# Mutating a minibinder against a SET domain methyltransferase

The starting design was an 87-residue helical minibinder, modelled against a SET domain-containing protein-lysine N-methyltransferase from a Candidatus Aenigmatarchaeota archaeon.

Target sequence: MIFAKLKVRNAAGNQKGVFAAENIENGKKMLDFPGKIVPEEKSNPLDLQISKNTVIRASSKNQIDNFLNHSCDPTACVKKKGEVFYLISIKNIKKGDEITFDYDTTDYDNKEFEFSCSCKSLKCRKMIRGFKYLDARQKKKLSRYLIPYLKRIFENQKK

Starting design: MKDKKRAKLLFEMIVDNDLLITGDKEKYEEYRKYVDRIDDVEKVREIAENIKKELEKVDESEFAQKNKMLLKQTFRLIDELLEILDS

The predicted pose of the binder on its target:
């Protein structure tokens, strides 16, 4: 389901992205991730990873969450509420702003499909390759935005 | 064929990814039939090579970041499958 006015359109870097079509206050649900559960060993990059072993696969290529781009200084994060995962704003978002989240808060190991980030933030990690490859300082900075299975991994690694 | 189970998995993923990239349902339905006929090596190779040629021509301007990653995965799967079929 979509809970805010959102639009897919051209973004920086000659690619599509998701944009706010209204002002969105901090802490608001924007969408959920409808689809089917797929084993991680059969996953593709469009899938949302929700545990070390499982992903959610979108129902069609045109599902709006497939167009969400990465930022190291994002406007949103993925949170679980009950049994449902939501994209939640983490700052006030103006109409026309791009909706982004940090892929390293959901993906465990993305080294095979790593990419260079050009978000131009002072927080930019430059290479985006999954939570597994973050150092301890980076993991601490992201810790409050981690999807639950990564939060558990992070807490166990502190021990 | 050296590893039929692996070839079958790779081919299924390649065909599924091609549908997600191109949206061509008619080709998908035709190609998908060969998941259960993976021993038809010449035809499976032909399909994998056809998908590779098709994807080399894709206009990435319609892609979000994840679609670019999906394209990369699909090329790597094709290369591995073709290597198995050549063994």
């Amino acid at each position: 389901m979509i809970f805010a006015k959102l639009k897919v359109r051209n973004a920086a870097g000659n690619q599509k992205g998701v944009f706010a079509a209204e002002n969105i206050e901090n802490g608001k649900k924007m969408l959920d991730f409808p689809g089917k559960i797929v084993p991680e060993e059969k996953s593709n990059p469009l899938d949302l990873q929700i545990s070390k072993n499982t992903v959610i696969r979108a129902s069609s290529k045109n599902q709006i969450d497939n167009f969400l781009n990465h930022s190291c200084d994002p406007t949103a994060c993925v949170k679980k509420k009950g049994e449902v995962f939501y994209l939640i704003s983490i700052k006030n978002i103006k109409k026309g702003d791009e909706i982004t989240f940090d892929y390293d808060t959901t993906d465990y190991d993305n080294k095979e499909f790593e990419f260079s980030c050009s978000c131009k933030s002072l927080k930019c990690r430059k290479m985006i390759r999954g939570f597994k490859y973050l150092d301890a300082r980076q993991k601490k900075k992201l810790s409050r935005y981690l999807i639950p299975y990564l939060k558990r991994i992070f807490e166990n690694q502190k021990k | 064929m050296k590893d039929k189970k692996r070839a079958k998995l790779l081919f299924e993923m390649i065909v599924d990814n091609d549908l997600l990239i191109t949206g061509d349902k008619e080709k998908y339905e035709e190609y998908r039939k060969y998941v259960d006929r993976i021993d038809d090596v010449e035809k499976v190779r032909e399909i994998a090579e056809n998908i590779k040629k098709e994807l080399e021509k894709v206009d990435e301007s319609e892609f979000a970041q994840k679609n670019k990653m999906l394209l990369k995965q699909t090329f790597r799967l094709i290369d591995e499958l073709l290597e198995i079929l050549d063994s």

The binder's helix 4 lay across target loops, with Lys66, Met69, Leu70 and Gln73 covering a patch formed by the target's Asn44, Pro45, Leu46, Tyr103, Phe113 and Phe115. The preceding binder loop met target Lys16, while helix 1 rested against target Lys42 and Lys61.

No experiment supports the structures or binding outcomes described here; all are computed predictions. Each candidate was built on, and compared with, the best design so far, called the template.

1. Variant L70I gave parity in predicted affinity. Isoleucine in helix 4 covered target Asn44, Pro45 and Leu46 just as leucine had, suggesting that this patch accepted either branching pattern. Helix 1 picked up contacts without evident benefit, and the template stayed.

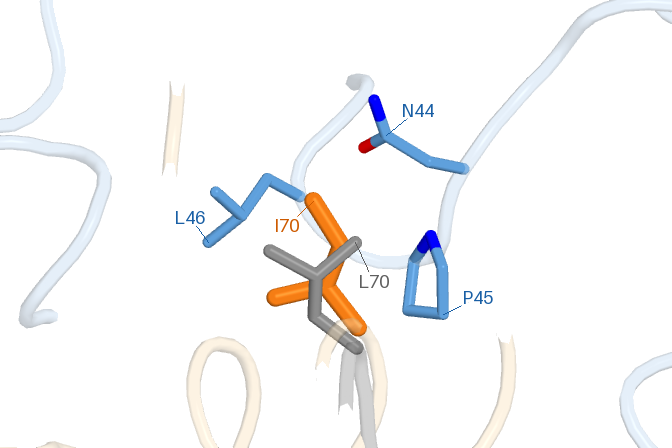
L70I is shown beside target Asn44, Pro45 and Leu46, with the old side chain gray, the new one orange and target residues blue. In every panel, a dashed line is a polar contact in that particular model; some don't hold up in repeat predictions, and the text doesn't count them.

2. One change was made to the binder, K72M, and the outcome for predicted binding was a steep decline. Lys72 in helix 4 had only grazed target Phe113 and Glu114, yet the mutant could not be placed reliably on the target. Attraction between lysine and glutamate may have mattered, but such light contact hardly explained the result. Lys72 was retained.

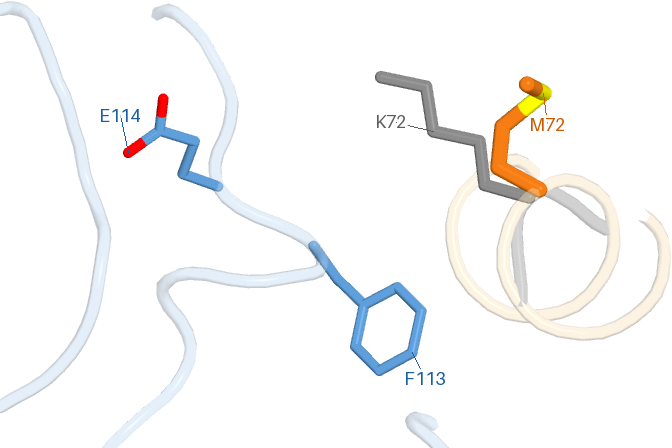
K72M is overlaid on the earlier design's pose, near target Phe113 and Glu114.

3. With F63K, the binder was expected to bind far worse. Phe63, in the loop before helix 4, had formed a backbone-to-backbone hydrogen bond with target Lys16; the mutant had no dependable binding mode. Lysine offers the same backbone, so the cause may have been the lost ring or a positive charge added near target lysines. The mutation was dropped.

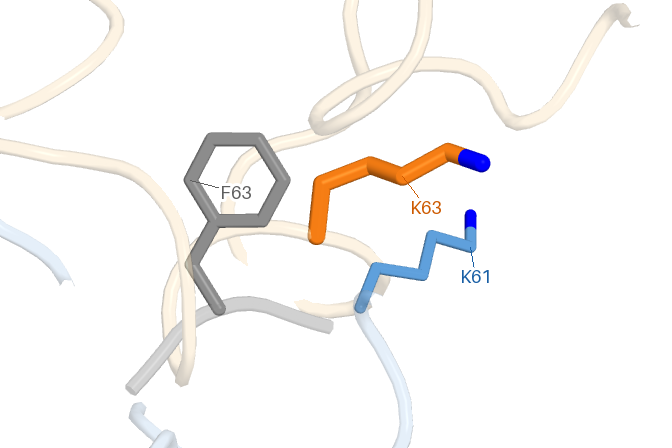
F63K is overlaid on the earlier design's pose, with target Lys61.

4. The double variant K66F and R76H showed a large loss of predicted affinity. In helix 4, Phe66 still met target Leu46 and Tyr103 but traded Pro45 for Phe101. His76, shorter than arginine and mostly neutral, gave up the salt bridge and backbone hydrogen bond to target Glu112. Each mutation removed a positive charge, and their effects could not be separated. Neither was kept.

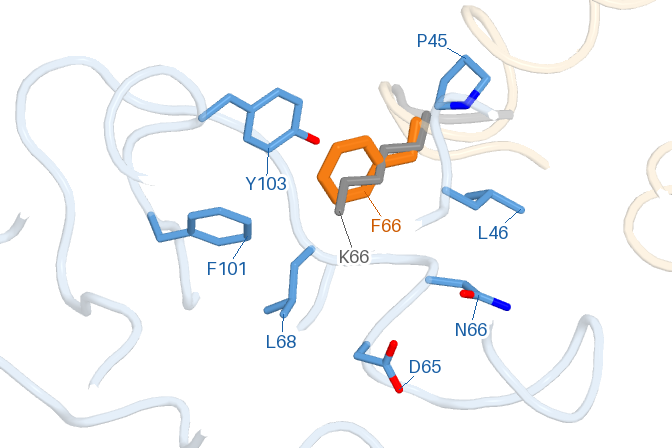
K66F is shown among target Pro45, Leu46, Asp65, Asn66, Leu68, Phe101 and Tyr103.

5. The next mutation was F63Y, and predicted binding was essentially unchanged. Tyrosine preserved the backbone bond to target Lys16. Set beside the lysine result, this suggested that an uncharged aromatic residue helped the loop hold its position. The template kept Phe63.

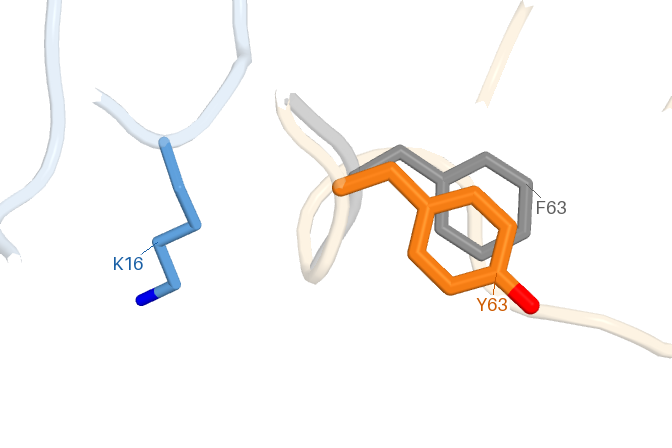
F63Y is shown next to target Lys16.

6. When K68P and R76A were made together, the binder was predicted to bind far worse. No trustworthy pose emerged. Binder Lys68 had hydrogen-bonded to target Gln15, and Arg76 had paired with target Glu112. Proline could have distorted helix 4, and alanine cannot form a salt bridge, so either might have been responsible. Both were discarded.

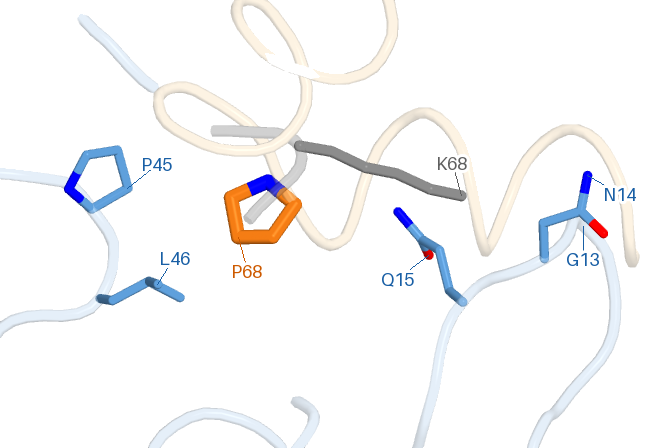
K68P is shown with target Gly13, Asn14, Gln15, Pro45 and Leu46.

7. Variant A64G brought a gain in predicted affinity. Ala64 in the binder loop had rested against target Lys16 and Phe67, whereas glycine only brushed them, along with Gln15 and Asn69. The salt bridge from binder Arg76 to target Glu112 also disappeared. The contacts thus did not explain the gain, though glycine's backbone freedom may have relieved strain. This candidate became the template.

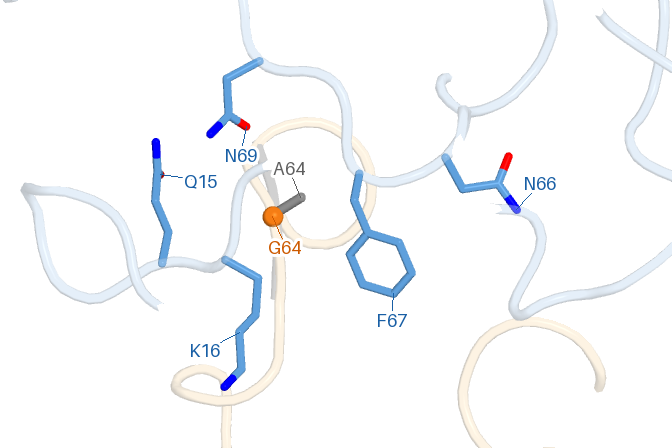
A64G is shown near target Gln15, Lys16, Asn66, Phe67 and Asn69.

8. The binder next received M13V, with no real change in predicted binding. The smaller valine in helix 1 still touched target Lys42, so methionine's length appeared unnecessary. Binder Glu12 also reached Lys42 and the Arg76 salt bridge returned, without a net advantage. Met13 stayed.

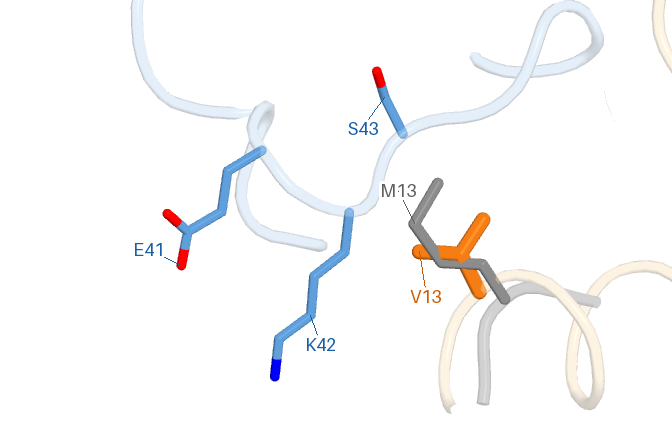
M13V is shown beside target Glu41, Lys42 and Ser43.

9. With D24N, the binder was expected to bind about equally well. Neither aspartate nor asparagine at this loop position made lasting contact with the target, which probably explained why removing the charge mattered little. The template was unchanged.

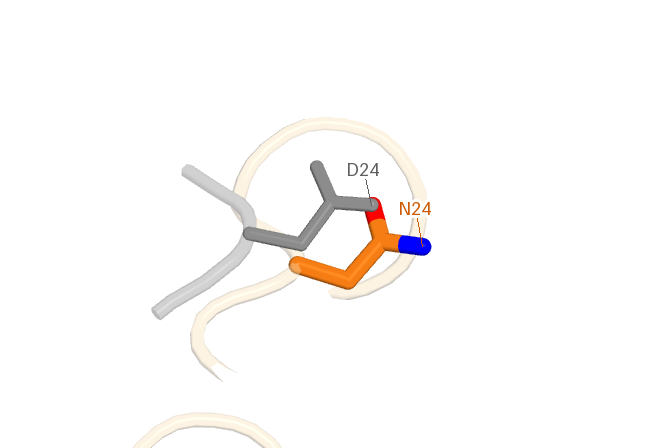
D24N is shown with no target residue close enough to draw.

10. Variant Q65L with K66R produced a gain in predicted affinity. At the start of helix 4, Leu65 kept glutamine's contact with target Phe115 but lost its hydrogen bonds to Asn69 and His70. Lys66 had lain against target Leu46 and Tyr103; Arg66 lay against Pro45, Asn66 and Tyr103 and hydrogen-bonded to the target backbone at Asp65 and Asn66. Arginine's guanidinium group suits backbone carbonyls, and leucine suits an aromatic neighbor, but neither mutation could be credited alone. Both entered the template.

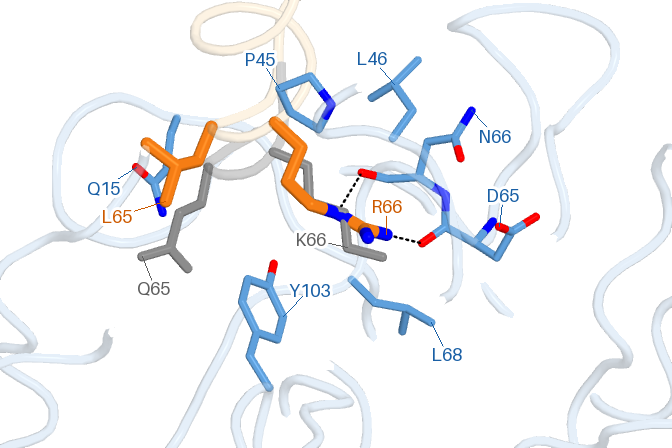
K66R and Q65L are shown with target Gln15, Pro45, Leu46, Asp65, Asn66, Leu68 and Tyr103.

11. A single change followed, R66W, and the outcome for predicted binding was a decline. Tryptophan contacted target Pro45, Tyr103, Phe113 and Phe115 and hydrogen-bonded to Tyr103, but gave up arginine's bonds to the target backbone. Binder Leu65 and Met69 also lost touch with Phe115. The bulky ring seemed to displace its neighbors while leaving carbonyls unserved. Arg66 remained.

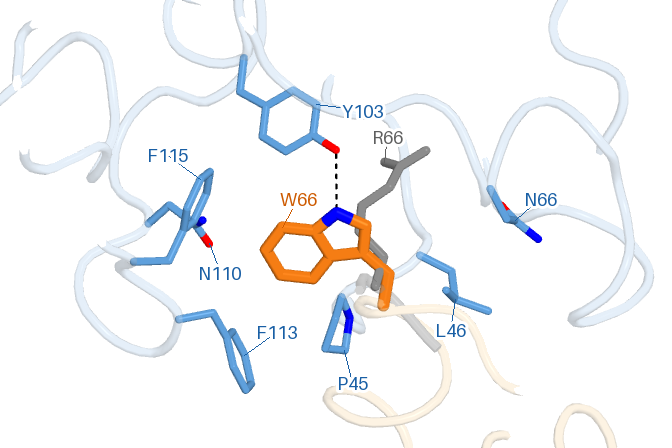
R66W is shown among target Pro45, Leu46, Asn66, Tyr103, Asn110, Phe113 and Phe115.

12. When D16L and N17Y were combined, the binder was predicted to bind much worse. In helix 1, leucine removed the salt bridge from Asp16 to target Arg57. Tyr17 pressed on target Asn44, which asparagine had only skimmed, and hydrogen-bonded to the Ser43 backbone. Meanwhile binder Leu9 and Glu12 lost their hold on target Lys42. Lost charge pairing, a shifted helix or both could have been the cause. The pair was rejected.

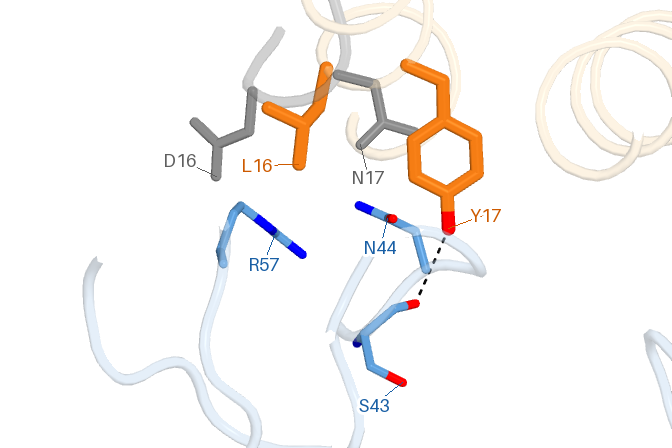
N17Y and D16L are shown with target Ser43, Asn44 and Arg57.

13. Variant L20Y with L65Q gave a large loss in predicted affinity. Leu20 in helix 1 had touched target Ser60 and bonded to Lys61 backbone to backbone. Tyrosine lost that bond but spread onto target Leu46, Arg57 and Ala58, hydrogen-bonding to Ala58 and Asn66. Gln65 recovered its earlier bonds to target Asn69 and His70. These richer contacts did not explain the loss; tyrosine may have been too bulky, or Leu65 may have been valuable. Neither mutation was adopted.

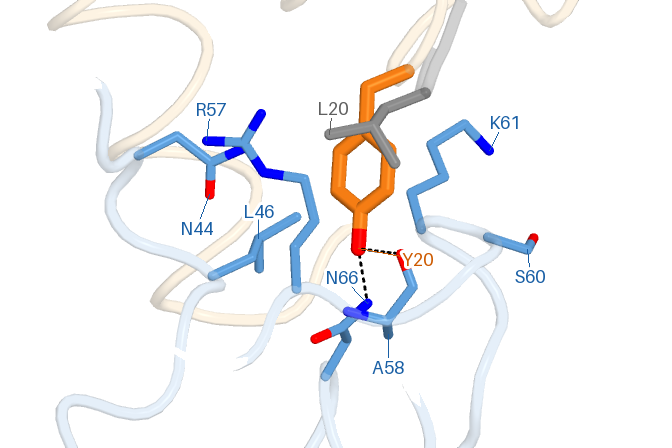
L20Y is shown among target Asn44, Leu46, Arg57, Ala58, Ser60, Lys61 and Asn66.

14. The binder was given N67Q, and the outcome for predicted binding was an improvement. Asn67 in helix 4 had hydrogen-bonded to the backbone of target Lys61; the longer glutamine instead lay against target Leu46 and Phe67. Binder Leu20 also settled onto Leu46 and Ala58, and binder Asn17 bonded to target Asn44. Better burial of Leu46 plausibly outweighed the lost bond. This candidate became the template.

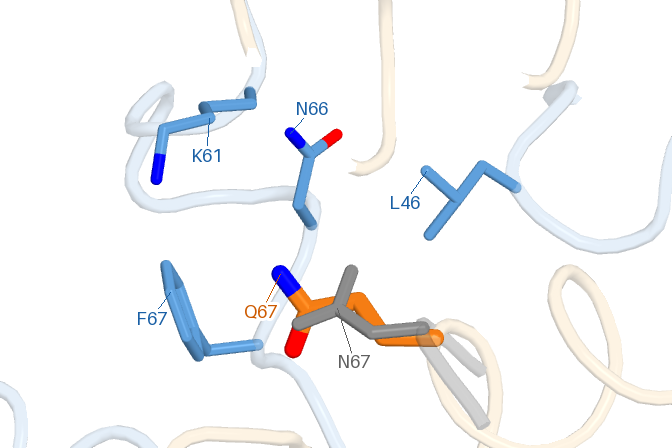
N67Q is shown beside target Leu46, Lys61, Asn66 and Phe67.

15. With K68L, the binder was expected to bind about as well as before. Lys68 in helix 4 had bonded to the backbone of target Asn14, while leucine leaned on Gln15, and binder Arg66 lost a hydrogen bond to target Tyr103. This position apparently did not require a charge. The template kept Lys68.

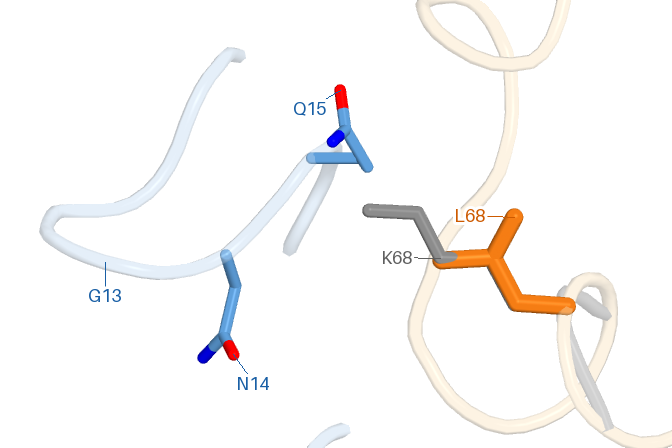
K68L is shown near target Gly13, Asn14 and Gln15.

The best design overall was candidate 14, carrying A64G, Q65L, K66R and N67Q. It had a confidently modelled interface and was predicted to bind far better than the starting design.

Final design: MKDKKRAKLLFEMIVDNDLLITGDKEKYEEYRKYVDRIDDVEKVREIAENIKKELEKVDESEFGLRQKMLLKQTFRLIDELLEILDS

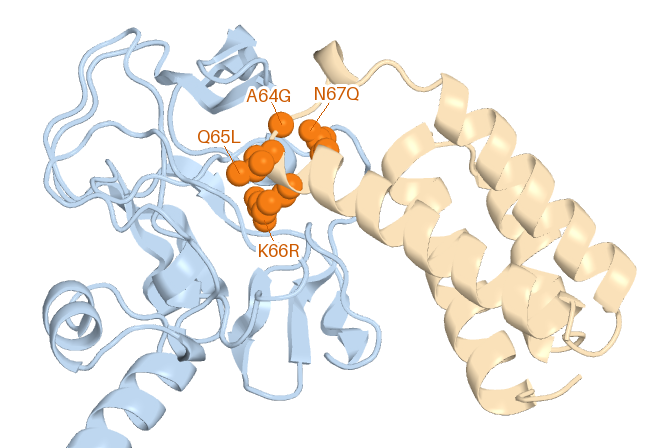
The whole final complex is shown with the target pale blue, the binder pale orange and side chains that differ from the start as orange spheres.

For this target, the predictions favored a binder centered on helix 4, with nonpolar Leu65, Met69 and leucine or isoleucine at 70 covering the target's Pro45, Leu46, Phe113 and Phe115. Among these sat long polar side chains: Arg66 reaching backbone carbonyls, Gln67 against target Leu46 and Phe67, Gln73 bonding to target Ser43, and Arg76 paired with target Glu112. The preceding loop did best with an aromatic residue at 63 and glycine at 64. Helix 1 added support through Leu9, Glu12 and Met13 at target Lys42, Asn17 at target Asn44, and Leu20 at target Leu46.

The predictions argued against lysine at binder position 63, tryptophan at 66 and methionine at 72. Phe66, Pro68, replacement of Arg76, Leu16, Tyr17, Tyr20 and the return to Gln65 also warranted caution, though each was tested only in a pair. Binder positions 13, 24 and 68 tolerated valine, asparagine and leucine, respectively.